Student: A histidine on one of the target's loops sits in the site this antibody Fv covers. The target is a GRAM domain-containing protein from a Marinimicrobia bacterium: MNNTYYATEAEITCTGNDRVVTAEIDNFKFQDSLTAFIATNKIPMKWTGRVYVGNAHGMEFTTPGPKELAKAFSRRR

The starting Fv is: VH: QVQLQQSGAELVKPGASVKLSCKASGYSFDFSEIHWVKQRPGQGLEWIGEIDTDDGSTNYNQIFEGKATLTVDKSSTTAYLQLSSLTSEDSAVYYCARQDTYLGVMAYWGQGTSVTVSS VL: DIVMTQSPSSLTVTAGEKVTMTCKSSQSLFLDFVGKNELTWYQQIPGQPPKLLIYWASTRASGVPDRFTGSGSGTDFTLTISSVQAEDLAVYYCQNLLSRRRTFGVGTKLELK

The two are predicted to dock like this:
Amino acid sequence: MNNTYYATEAEITCTGNDRVVTAEIDNFKFQDSLTAFIATNKIPMKWTGRVYVGNAHGMEFTTPGPKELAKAFSRRR
Amino acid sequence: QVQLQQSGAELVKPGASVKLSCKASGYSFDFSEIHWVKQRPGQGLEWIGEIDTDDGSTNYNQIFEGKATLTVDKSSTTAYLQLSSLTSEDSAVYYCARQDTYLGVMAYWGQGTSVTVSS
Amino acid sequence: DIVMTQSPSSLTVTAGEKVTMTCKSSQSLFLDFVGKNELTWYQQIPGQPPKLLIYWASTRASGVPDRFTGSGSGTDFTLTISSVQAEDLAVYYCQNLLSRRRTFGVGTKLELK
């Protein structure tokens, strides 16, 4: 069985202005949901089949989710 | 039509504990955080903390750590504020407020619960 | 923590007059990522809970009359009531929503002569 680890942050895009930040995330469920922290506010984001989408601060946000860390695990043979 | 219904006034003795409730009702498809705010007679608003209604995680004003405990019952959409070791300084009106997920602001307020601590 | 400083502590005016009150934060409340100031104003009428008045420094909440105007950016914010009505007798609070500790100012009390 392979264990899959994910980063604790993800790149979040504000679709209204195309700006991108790296934000801390929590409660990540692969291809289901995650929570992002933007200005310390929790932003629930849901998987749409392509990206995670959430709404806050009067704006829409997207993310592909956190990066997979499987390479770090594989190096521990 | 979001409404927050808070529990009734409390008259309690020093050293006791009290648990206040805040029930959310009305249509909402987004879960958000519930905030608690203290207001002593004739004084300003003091932010106690917030609790995530989905996972129960909390964020306290450090002044209230050890005094206040926030919990939530997700199935009944009810948030609770427990105050321990009551003193006269805890006599106040306690408000709950629901954060609007989209705006990120404390948009919906309960009517307040009066707590009076008296010998 | 971001400290919120409101002035004046109180105002006494005649109905129909214009009033201005200020709120200053110890750090900028501008969230560059979304292009908004995370500064909120509340109205608290005596005996009532606080009511959301203005958010993002200048956006009126639903049902708030046009006589209420929020302005400012960064660290310096202003609430203006263009023609004070009797029902505007209240304490007005600003709040920082940028940081985790959601600090309030101490309030400005508006009284009518």

Tutor: That is His57. Unprefixed residues are the target's, while H: and L: mark the binder's heavy and light chains, each numbered sequentially. Every structure and change in binding here is computed, not measured. Each candidate is compared with the reference, the best design so far.

Student: Could H:E33Y with L:D32E boost binding?

Tutor: No, predicted binding stays level, so the reference stands. Either residue at H:33 only grazes Lys42. L:Glu32 keeps the aspartate's backbone hydrogen bond to Arg19 but loses its salt bridge, which suggests that bridge is dispensable.

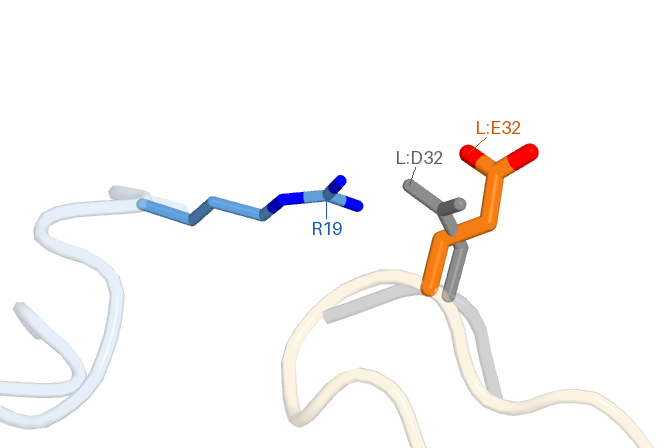
L:D32E is shown beside Arg19, with the old side chain gray, the new one orange and target residues blue. Throughout, dashed lines are the polar contacts of just the one model drawn; the discussion ignores those that don't recur across predictions.

Student: Do H:T101G, H:Y102L and L:D32Y strengthen binding?

Tutor: No, predicted binding gets weaker. In the reference, H:Thr101 rests on Pro44, H:Tyr102 lies against Asn55 and Gly58, and L:Asp32 pairs with Arg19. The candidate has no reliable pose, so the loss cannot be traced to one swap.

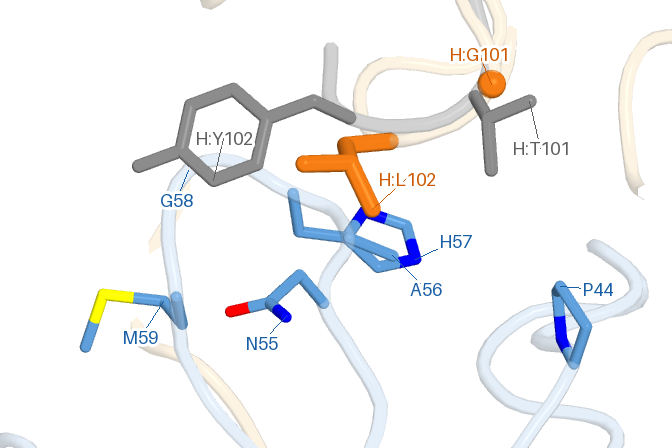
H:Y102L and H:T101G are laid onto the earlier pose, near Pro44 and the stretch from Asn55 to Met59.

Student: Does binding get worse or better with H:G104L?

Tutor: Better, the prediction says, and this becomes the reference. The glycine in CDR-H3 makes no lasting contact, whereas leucine reaches Asn41, Ile43, Ala56 and His57. Its greasy side chain probably fills unused space.

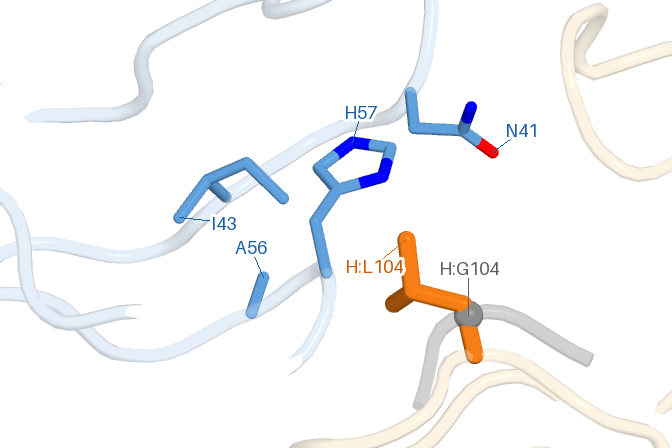
H:G104L is shown with Asn41, Ile43, Ala56 and His57.

Student: Is binding enhanced by H:F31D, H:T53P and H:L104G?

Tutor: No, it is predicted to diminish. Returning to glycine gives up the leucine's packing, a likely cause. H:Asp31 also loses the phenylalanine's contact with Lys46, while neither residue at H:53 steadily touches the target.

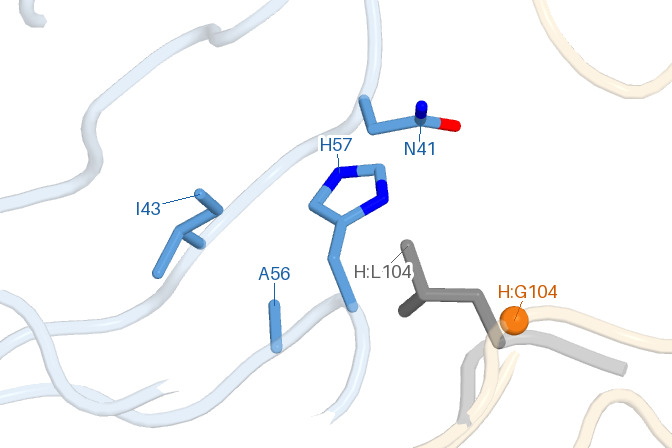
H:L104G is shown with Asn41, Ile43, Ala56 and His57.

Student: Claim: L:V34S with L:R100E binds better than the reference. Agree or disagree?

Tutor: Disagree; it is modelled to bind far worse, with no dependable pose. L:Val34 nestles against His57, Met59 and Phe61, a largely nonpolar patch that serine may suit poorly. L:Arg100 contacts Thr40 and sits near the like-charged Lys42, so glutamate looks attractive, but any benefit is hidden here.

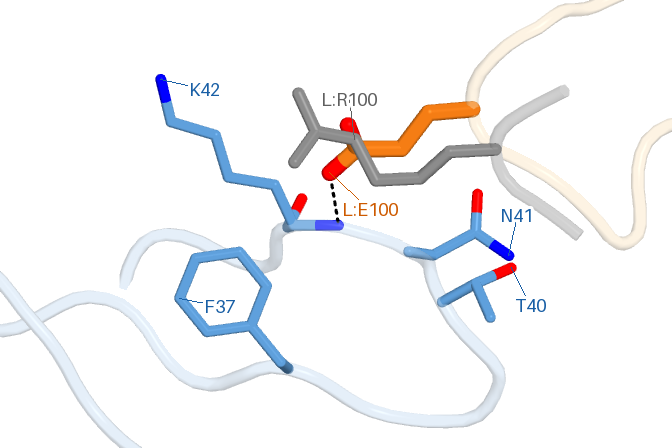
L:R100E is shown with Phe37, Thr40, Asn41 and Lys42.

Student: Do H:F31Y, L:F33Y and L:L98M make a better binder?

Tutor: No, a far worse one in the prediction, and its placement is uncertain. L:Phe33 of CDR-L1 sits in a pocket that includes Ile12, Cys14, Val21, Ile38 and Phe61, where an added hydroxyl could be costly to bury. The swaps at H:Phe31, against Lys46, and L:Leu98, brushing Ala39 to Asn41, may share the blame.

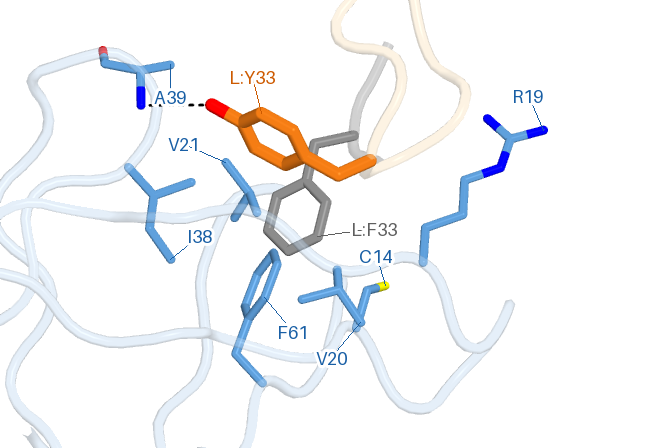
L:F33Y is shown among Cys14, Arg19, Val21, Ile38 and Phe61.

Student: Could H:F31P with L:G35E boost binding?

Tutor: Yes, a boost is predicted, and both swaps join the reference. Where glycine has no steady contact, L:Glu35 lies against Arg19 and forms a salt bridge. That plausibly outweighs losing the contacts of H:31 with Lys46 and L:Lys36 with Met59, though the proline's own effect is unknown.

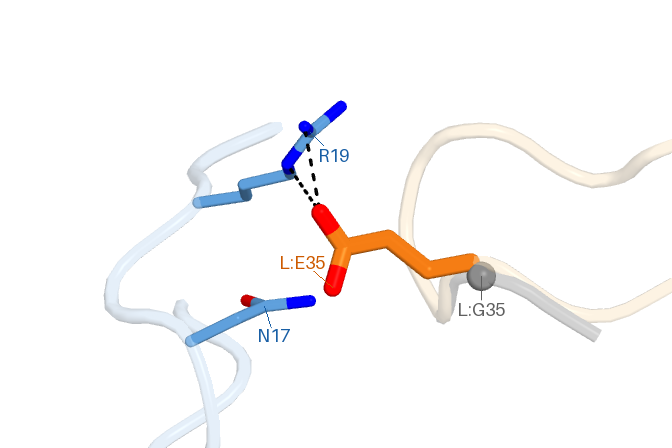
L:G35E is shown with Asn17 and Arg19.

Student: Does H:Y102E with L:R100N strengthen binding?

Tutor: No, computed binding gets weaker. H:Glu102 keeps the backbone-to-backbone hydrogen bonds to His57 and Gly58 but lacks the ring's packing on Asn55 and Gly58. L:Asn100 still touches Thr40 but drops a backbone hydrogen bond to it. Either swap could be responsible.

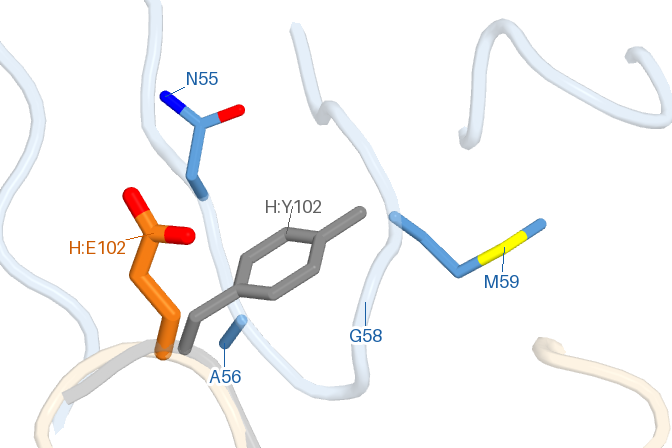
H:Y102E is shown with Asn55, Ala56, Gly58 and Met59.

Student: Is binding worse or better with H:L104T and L:K36A?

Tutor: Worse, by prediction. Threonine gains a hydrogen bond to the His57 backbone but no longer reaches Ala56, so leucine's nonpolar bulk may matter more. L:Ala36 also gives up the lysine's light touch on His57 to Met59, and CDR-L3 rearranges its hydrogen bonds at Thr40 and Asn41.

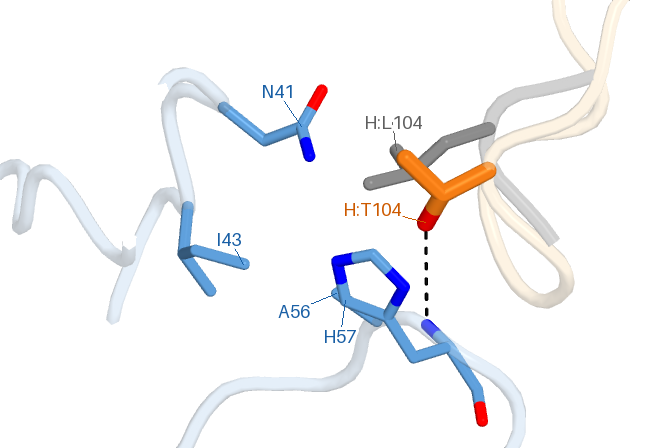
H:L104T is shown with Asn41, Ile43, Ala56 and His57.

Student: Is binding enhanced by H:Y102D?

Tutor: No, it is expected to be essentially unaltered, so the reference keeps tyrosine. Aspartate loses the ring's packing but still hydrogen-bonds to the backbones of His57 and Gly58, and L:Lys36 gains a bond to the His57 backbone. The ring appears replaceable.

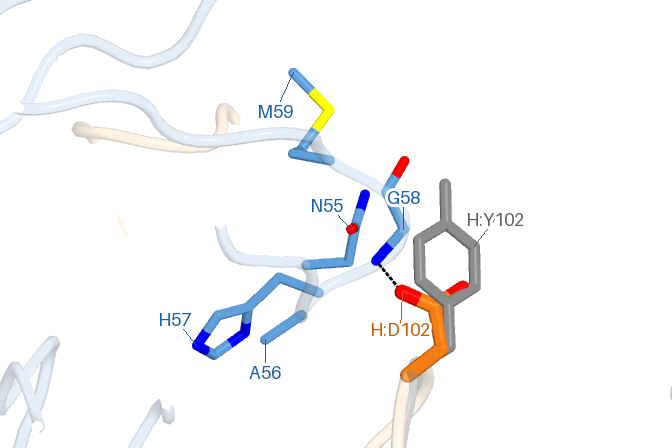
H:Y102D is shown beside the stretch from Asn55 to Met59.

Student: Claim: L:K36R binds better than the reference. Agree or disagree?

Tutor: Disagree; predicted binding is far worse, and no trustworthy pose emerges. The lysine only skims His57, Gly58 and Met59, so the contacts don't explain such a drop from a swap that preserves charge.

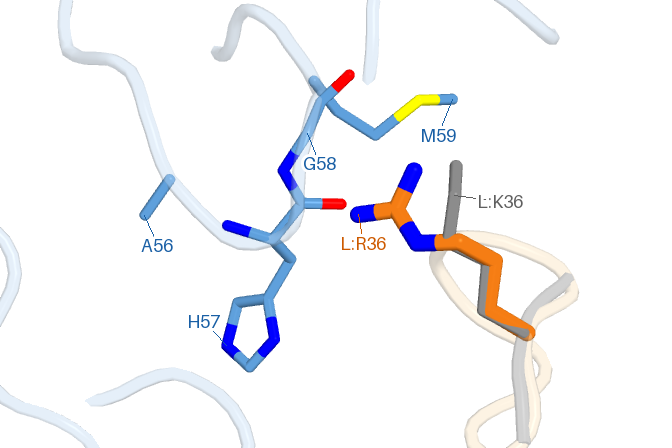
L:K36R is laid onto the earlier pose, beside Ala56, His57, Gly58 and Met59.

Student: Does H:Y102D with L:R100Y make a better binder?

Tutor: Yes, in the model it does, and both are carried forward. H:Asp102 keeps only the backbone bond to His57. L:Tyr100 leans on Thr40 without the arginine's backbone bond, while L:Leu98 and L:Arg102 gain hydrogen bonds to Thr40. Since H:Y102D alone is neutral, the tyrosine probably makes the difference, perhaps by removing positive charge near Lys42 while keeping the bulk that asparagine lacks.

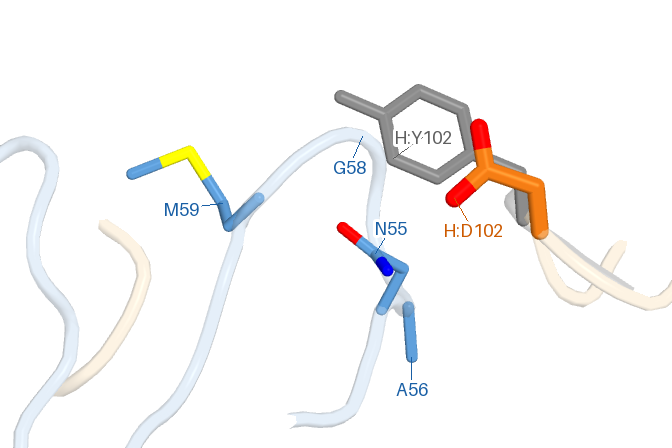
H:Y102D is shown with Asn55, Ala56, Gly58 and Met59.

Student: Could L:D32A, L:K36R and L:E38L boost binding?

Tutor: Yes, they are predicted to, and all three enter the reference. L:Ala32 keeps the backbone bond to Arg19, which needs no acidic side chain. L:Arg36 moves from Met59 to lie against His57 and hydrogen-bond to its backbone. L:Leu38 trades a hydrogen bond to His57 for packing, and the CDR-L3 bonds shift partly toward Asn41. Arginine fares very badly alone, so its effect seems to depend on its neighbours, possibly on leucine replacing L:Glu38.

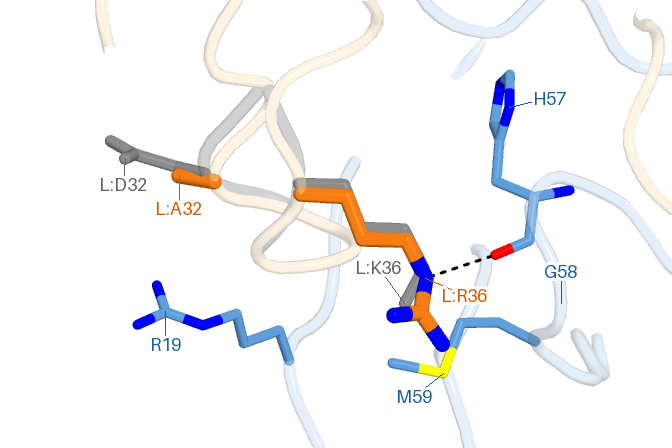
L:K36R and L:D32A are shown with Arg19, His57, Gly58 and Met59.

Student: Does H:D102Y with L:E35G strengthen binding?

Tutor: No, modelled binding gets weaker. Tyrosine regains its contacts with Asn55 and Gly58, but glycine forfeits the Arg19 salt bridge, and L:Arg36 stops packing against His57. Tyrosine and aspartate were about equal earlier, which points to the missing glutamate.

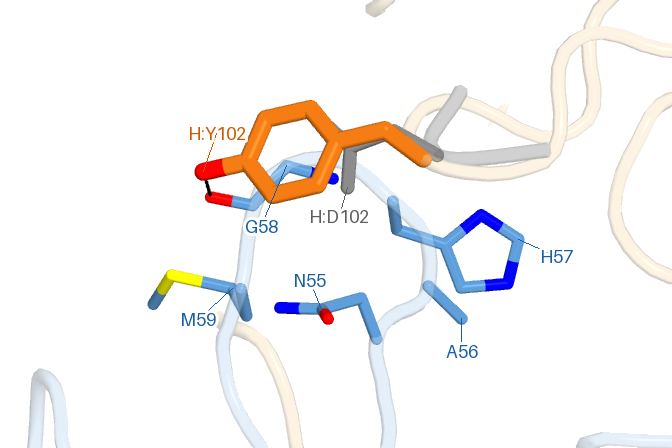
H:D102Y is shown beside the stretch from Asn55 to Met59.

Student: Does binding get worse or better with H:D52L and L:F33W?

Tutor: Far worse, by prediction. Leucine cannot form the aspartate's salt bridge with Lys42, and H:Asp55 and H:Ser57 let go of that lysine too. Tryptophan stays in the pocket but loses Thr13, Cys14 and Val20, and L:Ala32 loses its Arg19 bond, suggesting the larger ring fits awkwardly. The two effects cannot be separated.

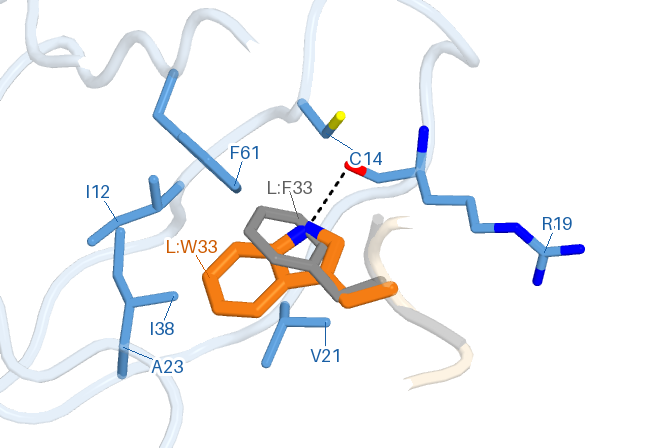
L:F33W is shown among Ile12, Cys14, Arg19, Val21, Ile38 and Phe61.

Student: Which design is best overall?

Tutor: The one carrying H:F31P, H:Y102D, H:G104L, L:D32A, L:G35E, L:K36R, L:E38L and L:R100Y. It is predicted to bind far better than the start, with a confidently modelled interface. Its sequence is: VH: QVQLQQSGAELVKPGASVKLSCKASGYSFDPSEIHWVKQRPGQGLEWIGEIDTDDGSTNYNQIFEGKATLTVDKSSTTAYLQLSSLTSEDSAVYYCARQDTDLLVMAYWGQGTSVTVSS VL: DIVMTQSPSSLTVTAGEKVTMTCKSSQSLFLAFVERNLLTWYQQIPGQPPKLLIYWASTRASGVPDRFTGSGSGTDFTLTISSVQAEDLAVYYCQNLLSYRRTFGVGTKLELK

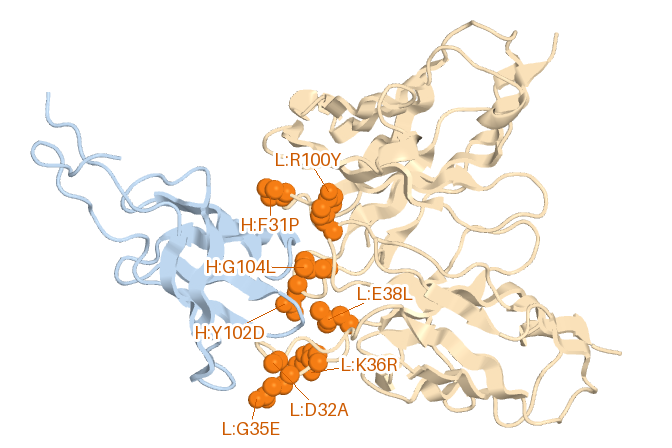
The whole final complex is shown with the target pale blue, the binder pale orange and side chains that differ from the start as orange spheres.

Student: What does this target want from a binder?

Tutor: The predictions favor phenylalanine at L:33 in the hydrophobic pocket, with valine at L:34 against Met59 and Phe61. Around His57 they favor leucine at H:104, a backbone hydrogen bond from H:102, and L:Arg36 accompanied by L:Leu38. The target's positive charges suit acidic partners: L:Glu35 for Arg19, and H:Asp52 and H:Asp55 for Lys42. Tyrosine at L:100 suits Thr40, while L:32 can be small.

They argue against shrinking H:104 or introducing L:Arg36 on its own. Tyrosine or tryptophan at L:33, serine at L:34 and removing the acid at H:52 or L:35 also look risky, although each is seen only alongside other swaps.